# A nanobody against the helical surface of arsenate reductase

The target is a bacterial arsenate reductase: MPQVQFIHYPKCSTCRNAKKYIESKGFQVQERHIVDEPLNKQELRDLIAKSGLDIRKWFNTSGQKYRELGLKDKIGSMSEDELITLLVSDGMLVKRPVIRYGDRVTVGFKQEAVDQVLQA

The starting binder is a nanobody: EVQLVESGGGLVQPGGSLTLSCAASGFTISGYSLAWYRQAPGKKRELVAYIMTSGGAIYMKSVKGRFTISRDNAKNSVYLQMNSLRAEDTAVYYCAALSLTSDDDYWGQGTLVTVSS

A model of the two together, with the target as the first chain:
């Protein structure tokens, strides 16, 4: 069965919904816990590059940790190296799920974006 | 050998102050973001304060205005000034040096802060 890399927080409802959708398309997920099995900086750089998204879209802006650190007012002025370092420092800051199939990556769950990642 | 060594923890009454120090050896802190984390009993470790190489700082909301992170590159040290301490600040506090360009991050062993009457 084709396998999709799925970096998530298991208690997150968006992650559960995304997993269910991917499996409904005939894919098997290879799960990685965003906190217990954290990304390193090199991995995160590679994933962001493959996503084609601005690094700031990789922040979990609806998350408690993002709000507790007041990041809305800070991330616009930080360099990419500083943003990478901050994202790795606490996996709860990373937008999830992170979904990878081959060289295609998306974050969060938008059905259209996930369909494009899964496209053969 | 690379080390980060925290000091300055102890028992303090609510409303009191402590200064935590973290001395680095075996590397220079100038190329690192520096952070203080804390872990209370039964809770996950959380980022308390983060200071960039430029000197800009980020604080968790519950400590902003009470805690100040600072760095002294000449003394190869990072500090956390903690004022107006509350019982909920009781935790083991860890110093971290976070590389901007590699995965060679360093952690201290922690220093206990207890805020109790």
């Amino acid at each position: 069965m084709p396998q999709v890399q799925f970096i998530h927080y298991p208690k997150c409802s968006t992650c559960r919904n995304a997993k269910k959708y991917i499996e409904s398309k005939g894919f098997q997920v290879q799960e990685r816990h965003i906190v217990d099995e954290p990304l390193n900086k090199q991995e995160l750089r590679d994933l962001i590059a493959k996503s084609g998204l601005d690094i700031r879209k990789w922040f979990n802006t609806s998350g408690q940790k993002y709000r507790e650190l007041g990041l809305k007012d800070k991330i616009g002025s930080m360099s990419e190296d500083e943003l990478i370092t901050l994202l790795v420092s606490d996996g709860m800051l990373v937008k999830r799920p992170v979904i990878r199939y081959g060289d295609r990556v998306t974050v969060g769950f938008k059905q259209e974006a996930v369909d494009q990642v899964l496209q053969a | 050998e690379v080390q980060l060594v925290e000091s300055g923890g102890g028992l303090v009454q609510p409303g009191g102050s402590l200064t935590l120090s973290c001395a680095a050896s075996g590397f220079t802190i100038s190329g690192y973001s520096l952070a203080w984390y804390r872990q209370a009993p039964g809770k996950k470790r959380e980022l308390v304060a983060y200071i960039m190489t430029s000197g800009g700082a980020i604080y968790m909301k519950s400590v902003k205005g009470r805690f100040t992170i600072s760095r002294d590159n000449a003394k190869n040290s990072v500090y956390l000034q903690m004022n107006s301490l509350r019982a909920e600040d009781t935790a083991v506090y860890y110093c971290a040096a976070l590389s901007l360009t590699s995965d060679d991050d360093y952690w201290g062993q922690g220093t206990l802060v207890t805020v109790s009457s």

The site is largely helical. On the target, Leu69, Leu71, Met78 and Leu86 offer a hydrophobic patch beside Lys74, while Asp81, Glu82 and Thr85 form a more polar stretch. The binder's CDR2 loop covers the patch. Its CDR3 loop lies against the polar stretch and reaches target Lys41 and Arg45.

All structures and binding effects here are computed estimates, untested by experiment. Numbering is sequential along each chain, and residues belong to the binder unless identified as the target's. Each design is made from, and compared with, the best so far, called the incumbent.

## CDR3 on the polar helix, with CDR2 alongside

Replacing Leu100 with Gly and Thr101 with Pro gives a predicted loss. In the incumbent, Leu100 rests against target Asp81, Glu82 and Thr85, and its backbone hydrogen-bonds to target Arg45, which Thr101 only grazes. The new design cannot be placed reliably on the target. Glycine removes the packing side chain and proline restricts the backbone, so either could be responsible.

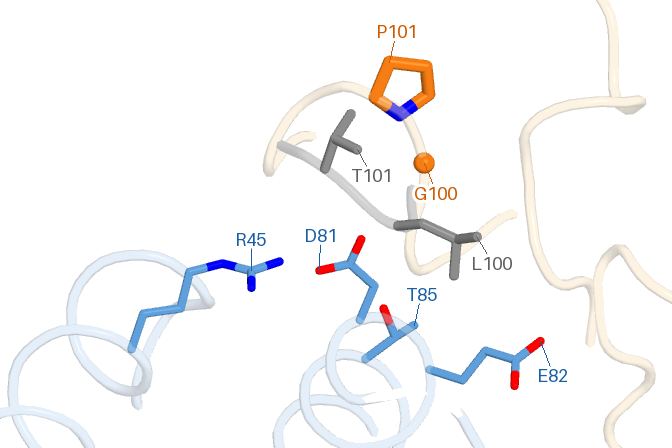
Leu100 to Gly and Thr101 to Pro are laid onto the earlier pose near target Arg45, Asp81, Glu82 and Thr85, with old side chains gray, new ones orange and target residues blue. In every panel, a dashed line is a polar contact in that particular model; the discussion ignores those that don't recur across predictions.

Met52 to Asn with Leu100 to Lys brings a large predicted loss. Met52 had packed against target Met78 and Glu82, so both replacements exchange a hydrophobic contact residue for a polar one. Lysine might seem suited to the nearby acids, but no dependable binding geometry emerges to support a salt bridge.

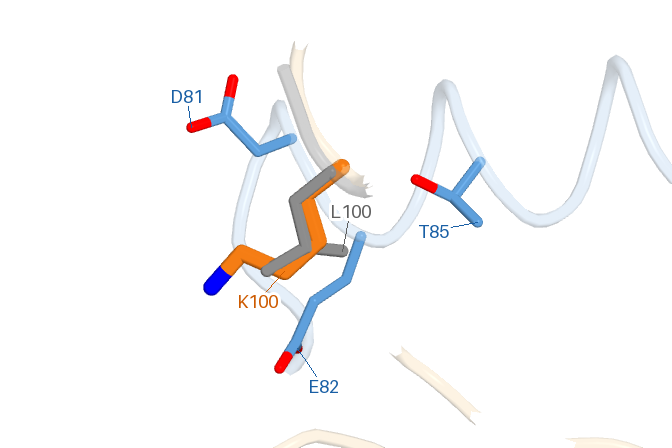
Leu100 to Lys is shown beside target Asp81, Glu82 and Thr85.

A predicted loss follows Ser33 to Thr together with Tyr59 to Gly. Before and after, position 33 only brushes target Thr85, and position 59 is marginal to target Glu68 and Leu69. Elsewhere, the backbone of Ser99 loses its hydrogen bond to target Thr85. Removing the tyrosine ring may loosen the binder's own structure, although the replacements are not tested separately.

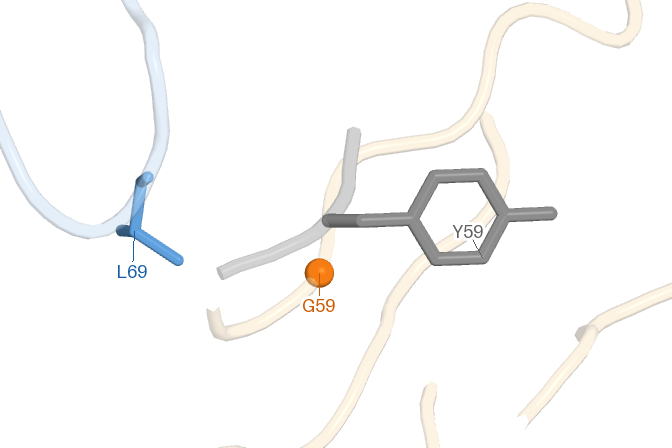
Tyr59 to Gly is shown near target Leu69.

Ile58 to Val and Leu100 to Phe produce a large predicted loss. Ile58 had nestled among target Leu69, Leu71, Lys74 and Met78. Valine may underfill that space, and phenylalanine may fit poorly where Leu100 lay, but the modelled complex is too uncertain to tell.

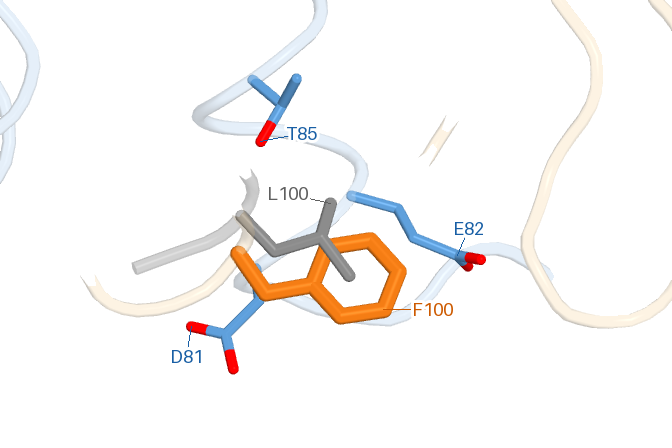
Leu100 to Phe appears with target Asp81, Glu82 and Thr85.

Ser99 to Asn with Leu100 to Ile yields a predicted gain, and this design becomes the incumbent. Backbone hydrogen bonds persist from position 99 to target Lys41 and from position 100 to target Arg45. Ile100 still packs against target Asp81 and Thr85, but leaves target Glu82, and position 99 gives up its bond to target Thr85. These contacts do not explain the gain, and neither replacement can take sole credit.

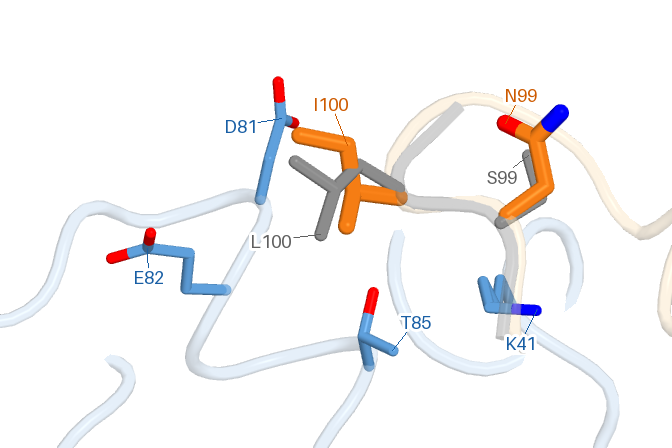
Leu100 to Ile and Ser99 to Asn are shown with target Lys41, Asp81, Glu82 and Thr85.

For Met52 to Pro with Ile100 to Leu, the result is a predicted loss. Proline gives up methionine's packing against target Met78 and scarcely reaches target Glu82. The restored Leu100 keeps the backbone bond and lies against target Glu82 and Thr85, leaving target Asp81. Reduced packing at position 52 is a plausible cause, so this comparison does not establish that isoleucine beats leucine.

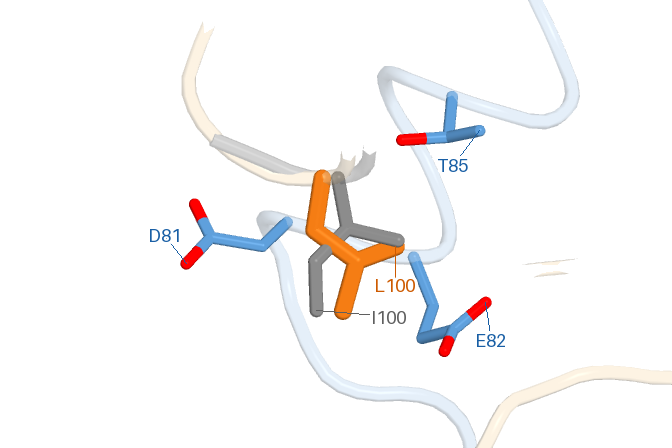
Ile100 to Leu is drawn against target Asp81, Glu82 and Thr85.

Asn99 to Ser and Thr101 to Val lead to a large predicted loss. Position 99 retains its backbone bond to target Lys41, and position 101 stays at the fringe of target Arg45 and Asp81. Between them, Ile100 loses its packing against target Asp81. The flanking residues may help set the loop's shape, but the visible change is small for such an outcome.

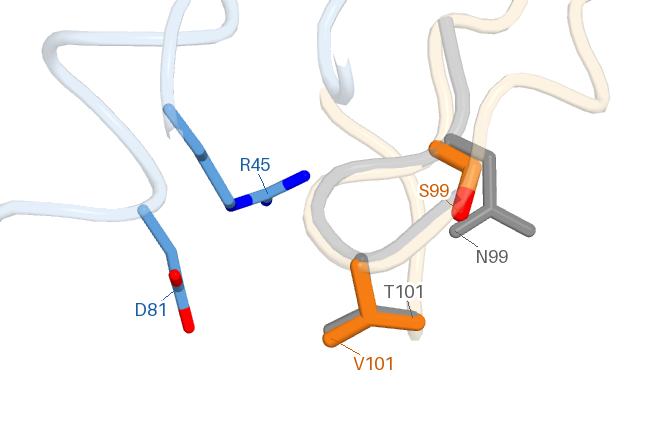
Asn99 to Ser and Thr101 to Val appear near target Arg45 and Asp81.

With Ile100 to His and Ser102 to Glu, the predicted loss is large. The incumbent uses the backbone at these positions to bond to target Arg45 and Lys41, respectively. The new design has no trustworthy placement. A polar ring may be a poor substitute for isoleucine against the helix, and glutamate adds charge to an already acidic loop.

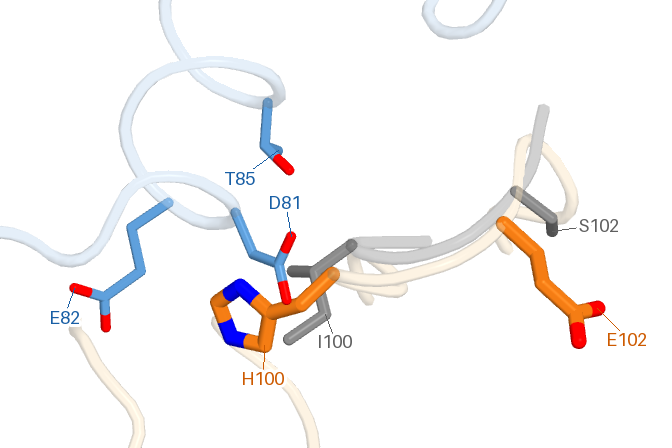
Ile100 to His and Ser102 to Glu are shown with target Asp81, Glu82 and Thr85.

## The target's hydrophobic patch and its Lys41 edge

Combining Ile58 to Gly with Asp105 to Ser causes a large predicted loss. Glycine removes the side chain that meets target Leu69, Leu71 and Lys74, while serine removes the charge behind a salt bridge to target Lys41. No convincing complex results, perhaps because separate parts of the interface lose support at once.

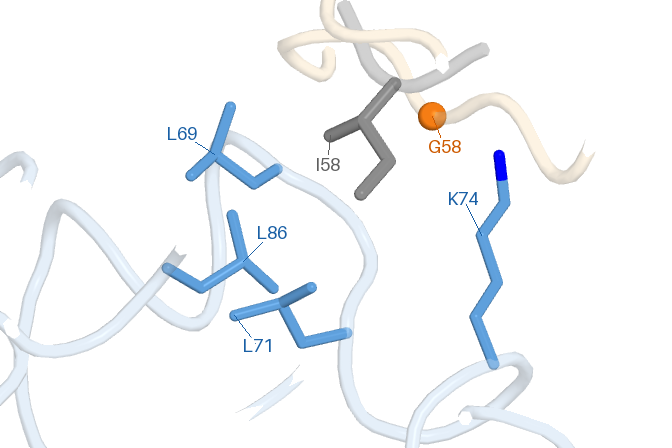
Ile58 to Gly is shown among target Leu69, Leu71, Lys74 and Leu86.

Asp103 to Gly, made alone, gives a large predicted loss. The aspartate had packed against target Asn40 and Lys41 and hydrogen-bonded to the backbone of target Lys41 and Gln42. Glycine retains only a glancing contact with target Lys41. Ser102 also loses its backbone bond to that lysine, and Ile100 its packing against target Asp81. This spread suggests that Asp103 helps hold the surrounding loop in place.

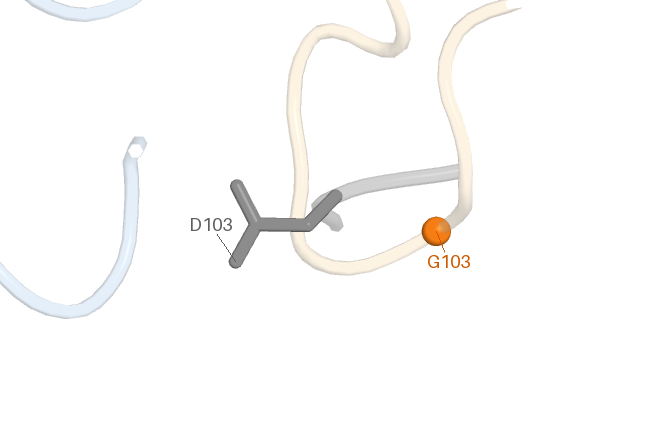
Asp103 to Gly is shown with the old binder laid onto the new pose.

A large predicted loss accompanies Ile58 to Leu with Ile100 to Pro. Leu58 keeps target Leu71 and Lys74 as partners and trades target Leu69 for target Met78 and Leu86. Pro100 preserves the backbone bond to target Arg45 but no longer packs against target Thr85. In the framework, Glu46 gains a salt bridge to target Lys65, while Tyr37 loses a hydrogen bond to the backbone of target Ser89. Proline's rigidity and reduced packing may outweigh the added contacts.

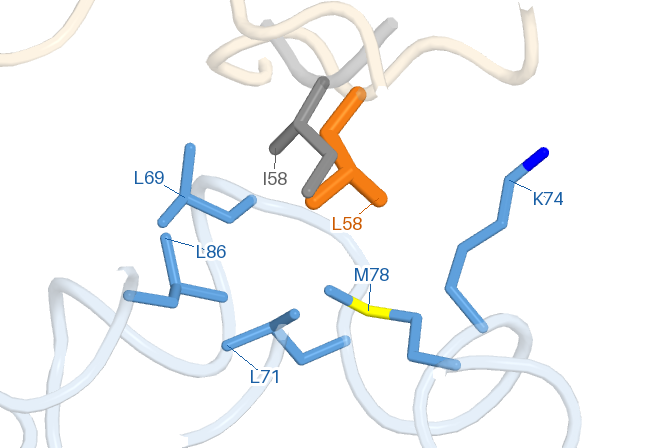
Ile58 to Leu appears among target Leu69, Leu71, Lys74, Met78 and Leu86.

Ser102 to Gln results in a predicted loss. Both residues bond to target Lys41 through their backbone, so the contacts offer no explanation. A small side chain may simply suit this part of the loop better.

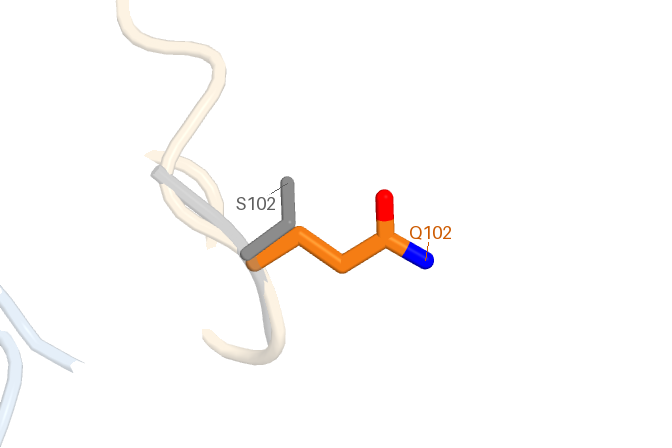
Ser102 to Gln is seen in close-up.

For Ile58 to His, the predicted loss is large. Isoleucine had supplied a nonpolar partner for target Leu69 and Leu71 while also lying against target Lys74. With histidine, the binder's position becomes uncertain. Since this replacement stands alone, it suggests that a flat ring with hydrogen-bonding needs is ill suited to the patch.

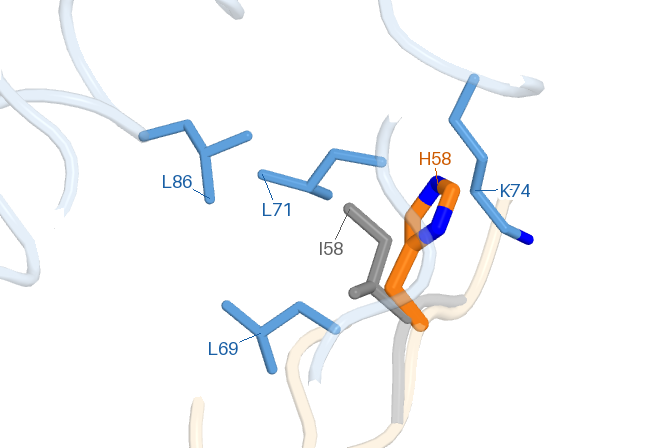
Ile58 to His is laid onto the earlier pose beside target Leu69, Leu71, Lys74 and Leu86.

Pairing Tyr32 to Phe with Ile58 to Leu brings a predicted gain, and both pass into the incumbent. Neither aromatic residue at position 32 makes a lasting target contact. Leu58 packs against target Leu71 and Lys74 and reaches target Leu86 in place of target Leu69. Tyr50 gains packing against target Ser89, while Leu47 leaves target Leu69 and Lys61 loses its backbone bond to target Glu68. Leucine's different branching may suit the patch, though Phe32 could act from within the binder. The result also points to Pro100 as the likelier liability in the earlier design containing Leu58.

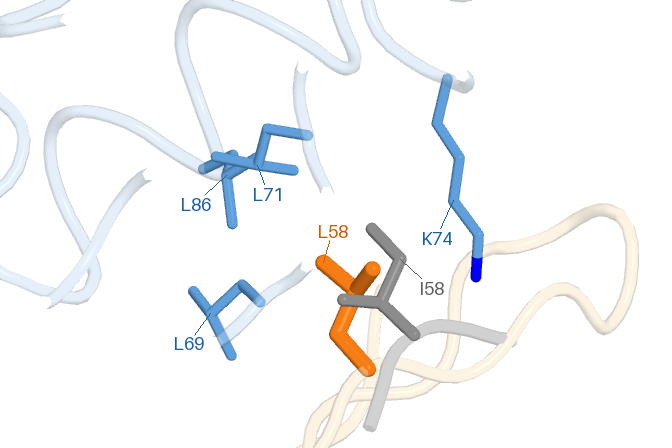
Ile58 to Leu is drawn with target Leu69, Leu71, Lys74 and Leu86.

## The loops around target Thr85 and Lys41

Tyr59 to Met with Ile100 to Asp produces a large predicted loss. Position 59 remains peripheral. Asp100 keeps the backbone bond to target Arg45 and hydrogen-bonds to target Thr85, but puts a negative charge close to target Glu82. Ser54 gains a hydrogen bond to that glutamate, and Lys61 recovers its bond to target Glu68. Repulsion and lost nonpolar packing probably cost more than these bonds return.

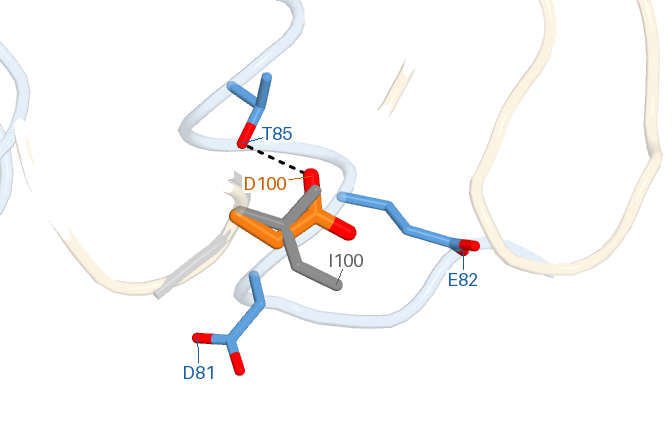
Ile100 to Asp is shown beside target Asp81, Glu82 and Thr85.

Ser54 to Tyr and Leu98 to Tyr together give a large predicted loss. Tyr54 turns a faint contact with target Glu82 into packing, and Tyr98 lies against target Thr85 and Ser89, as leucine did. However, Tyr50 loses its hydrogen bond to the backbone of target Leu86, and Asp103 no longer packs against target Lys41. The bulkier rings may shift the binder enough to disturb these other contacts.

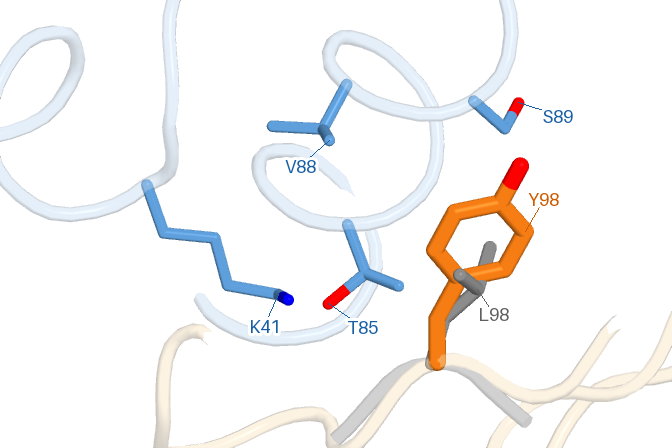
Leu98 to Tyr appears with target Lys41, Thr85, Val88 and Ser89.

The outcome of Asp103 to Tyr is a large predicted loss. A bulky ring replaces the compact carboxylate that bonded to the backbone of target Lys41 and Gln42, and the complex cannot be modelled with confidence. Together with the glycine result, this suggests that the position needs aspartate's combination of size, charge and hydrogen-bond acceptors.

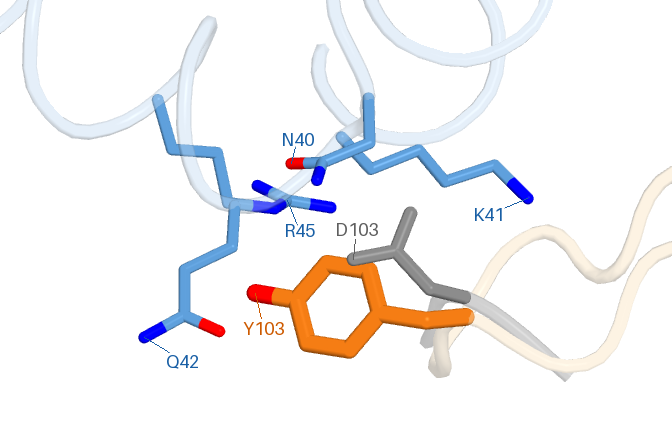
Asp103 to Tyr is shown near target Asn40, Lys41, Gln42 and Arg45.

Ser33 to Leu gives a predicted gain and is carried forward. Where serine hardly reached target Thr85, leucine packs against target Thr85 and Leu86. Leu47 returns to target Leu69, and the backbone of Thr53 bonds to target Glu82. Tyr50 now hydrogen-bonds to target Ser89, giving up its packing there and its bond to the backbone of target Leu86; Tyr37 loses its bond to the backbone of target Ser89. The longer nonpolar side chain probably fills space that serine, and the threonine tried earlier, leave open.

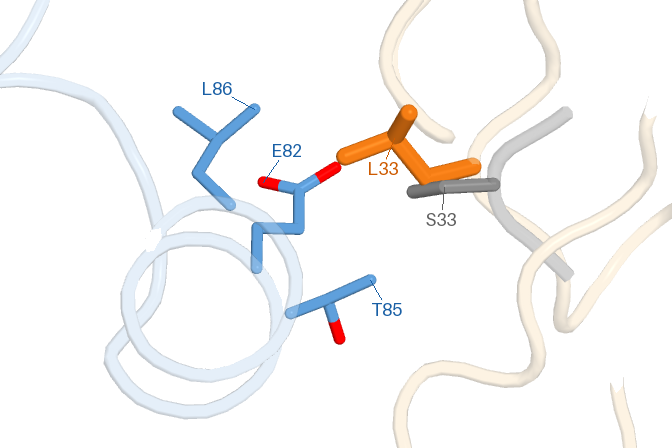
Ser33 to Leu is drawn beside target Glu82, Thr85 and Leu86.

## The interface as a whole

This last incumbent is the best design overall, with a large predicted gain over the start. It carries Tyr32 to Phe, Ser33 to Leu, Ile58 to Leu, Ser99 to Asn and Leu100 to Ile, and its interface is modelled with confidence.

Its sequence is: EVQLVESGGGLVQPGGSLTLSCAASGFTISGFLLAWYRQAPGKKRELVAYIMTSGGALYMKSVKGRFTISRDNAKNSVYLQMNSLRAEDTAVYYCAALNITSDDDYWGQGTLVTVSS

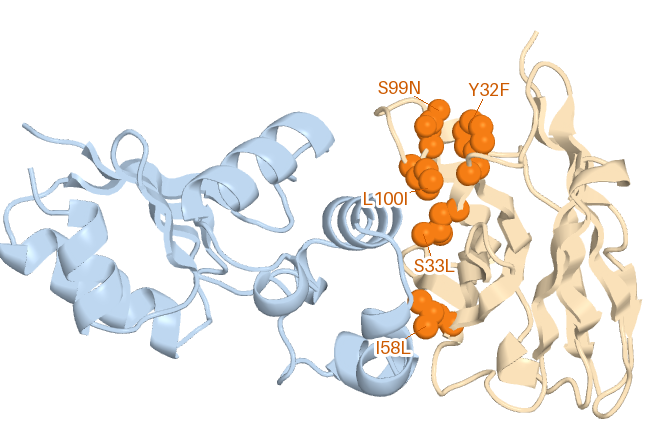
The whole final complex shows the target in pale blue and the binder in pale orange, with side chains that differ from the start as orange spheres.

Against the target's helices, the predictions favor medium-sized nonpolar side chains. In the final complex, Leu58 meets target Leu69, Leu71, Lys74 and Leu86, Leu33 covers target Thr85 and Leu86, and Ile100 rests on target Asp81. Tyr50, Met52 and Leu98 extend this packing. Of the retained replacements, only Leu33 has its benefit shown in isolation.

At the basic edge, they favor a CDR3 that offers backbone hydrogen bonds from positions 99 and 102 to target Lys41 and from position 100 to target Arg45. Serine is preferred at 102, and Asp103 and Asp105 supply salt bridges to target Lys41.

They disfavor glycine or tyrosine at 103, histidine at 58 and glutamine at 102. Paired replacements also caution against glycine, proline, charged or aromatic residues at 100, smaller side chains at 58, and tyrosines at 54 and 98. Added contacts alone are a poor guide: the favored designs fit aliphatic side chains to the helices while preserving the polar network around target Lys41.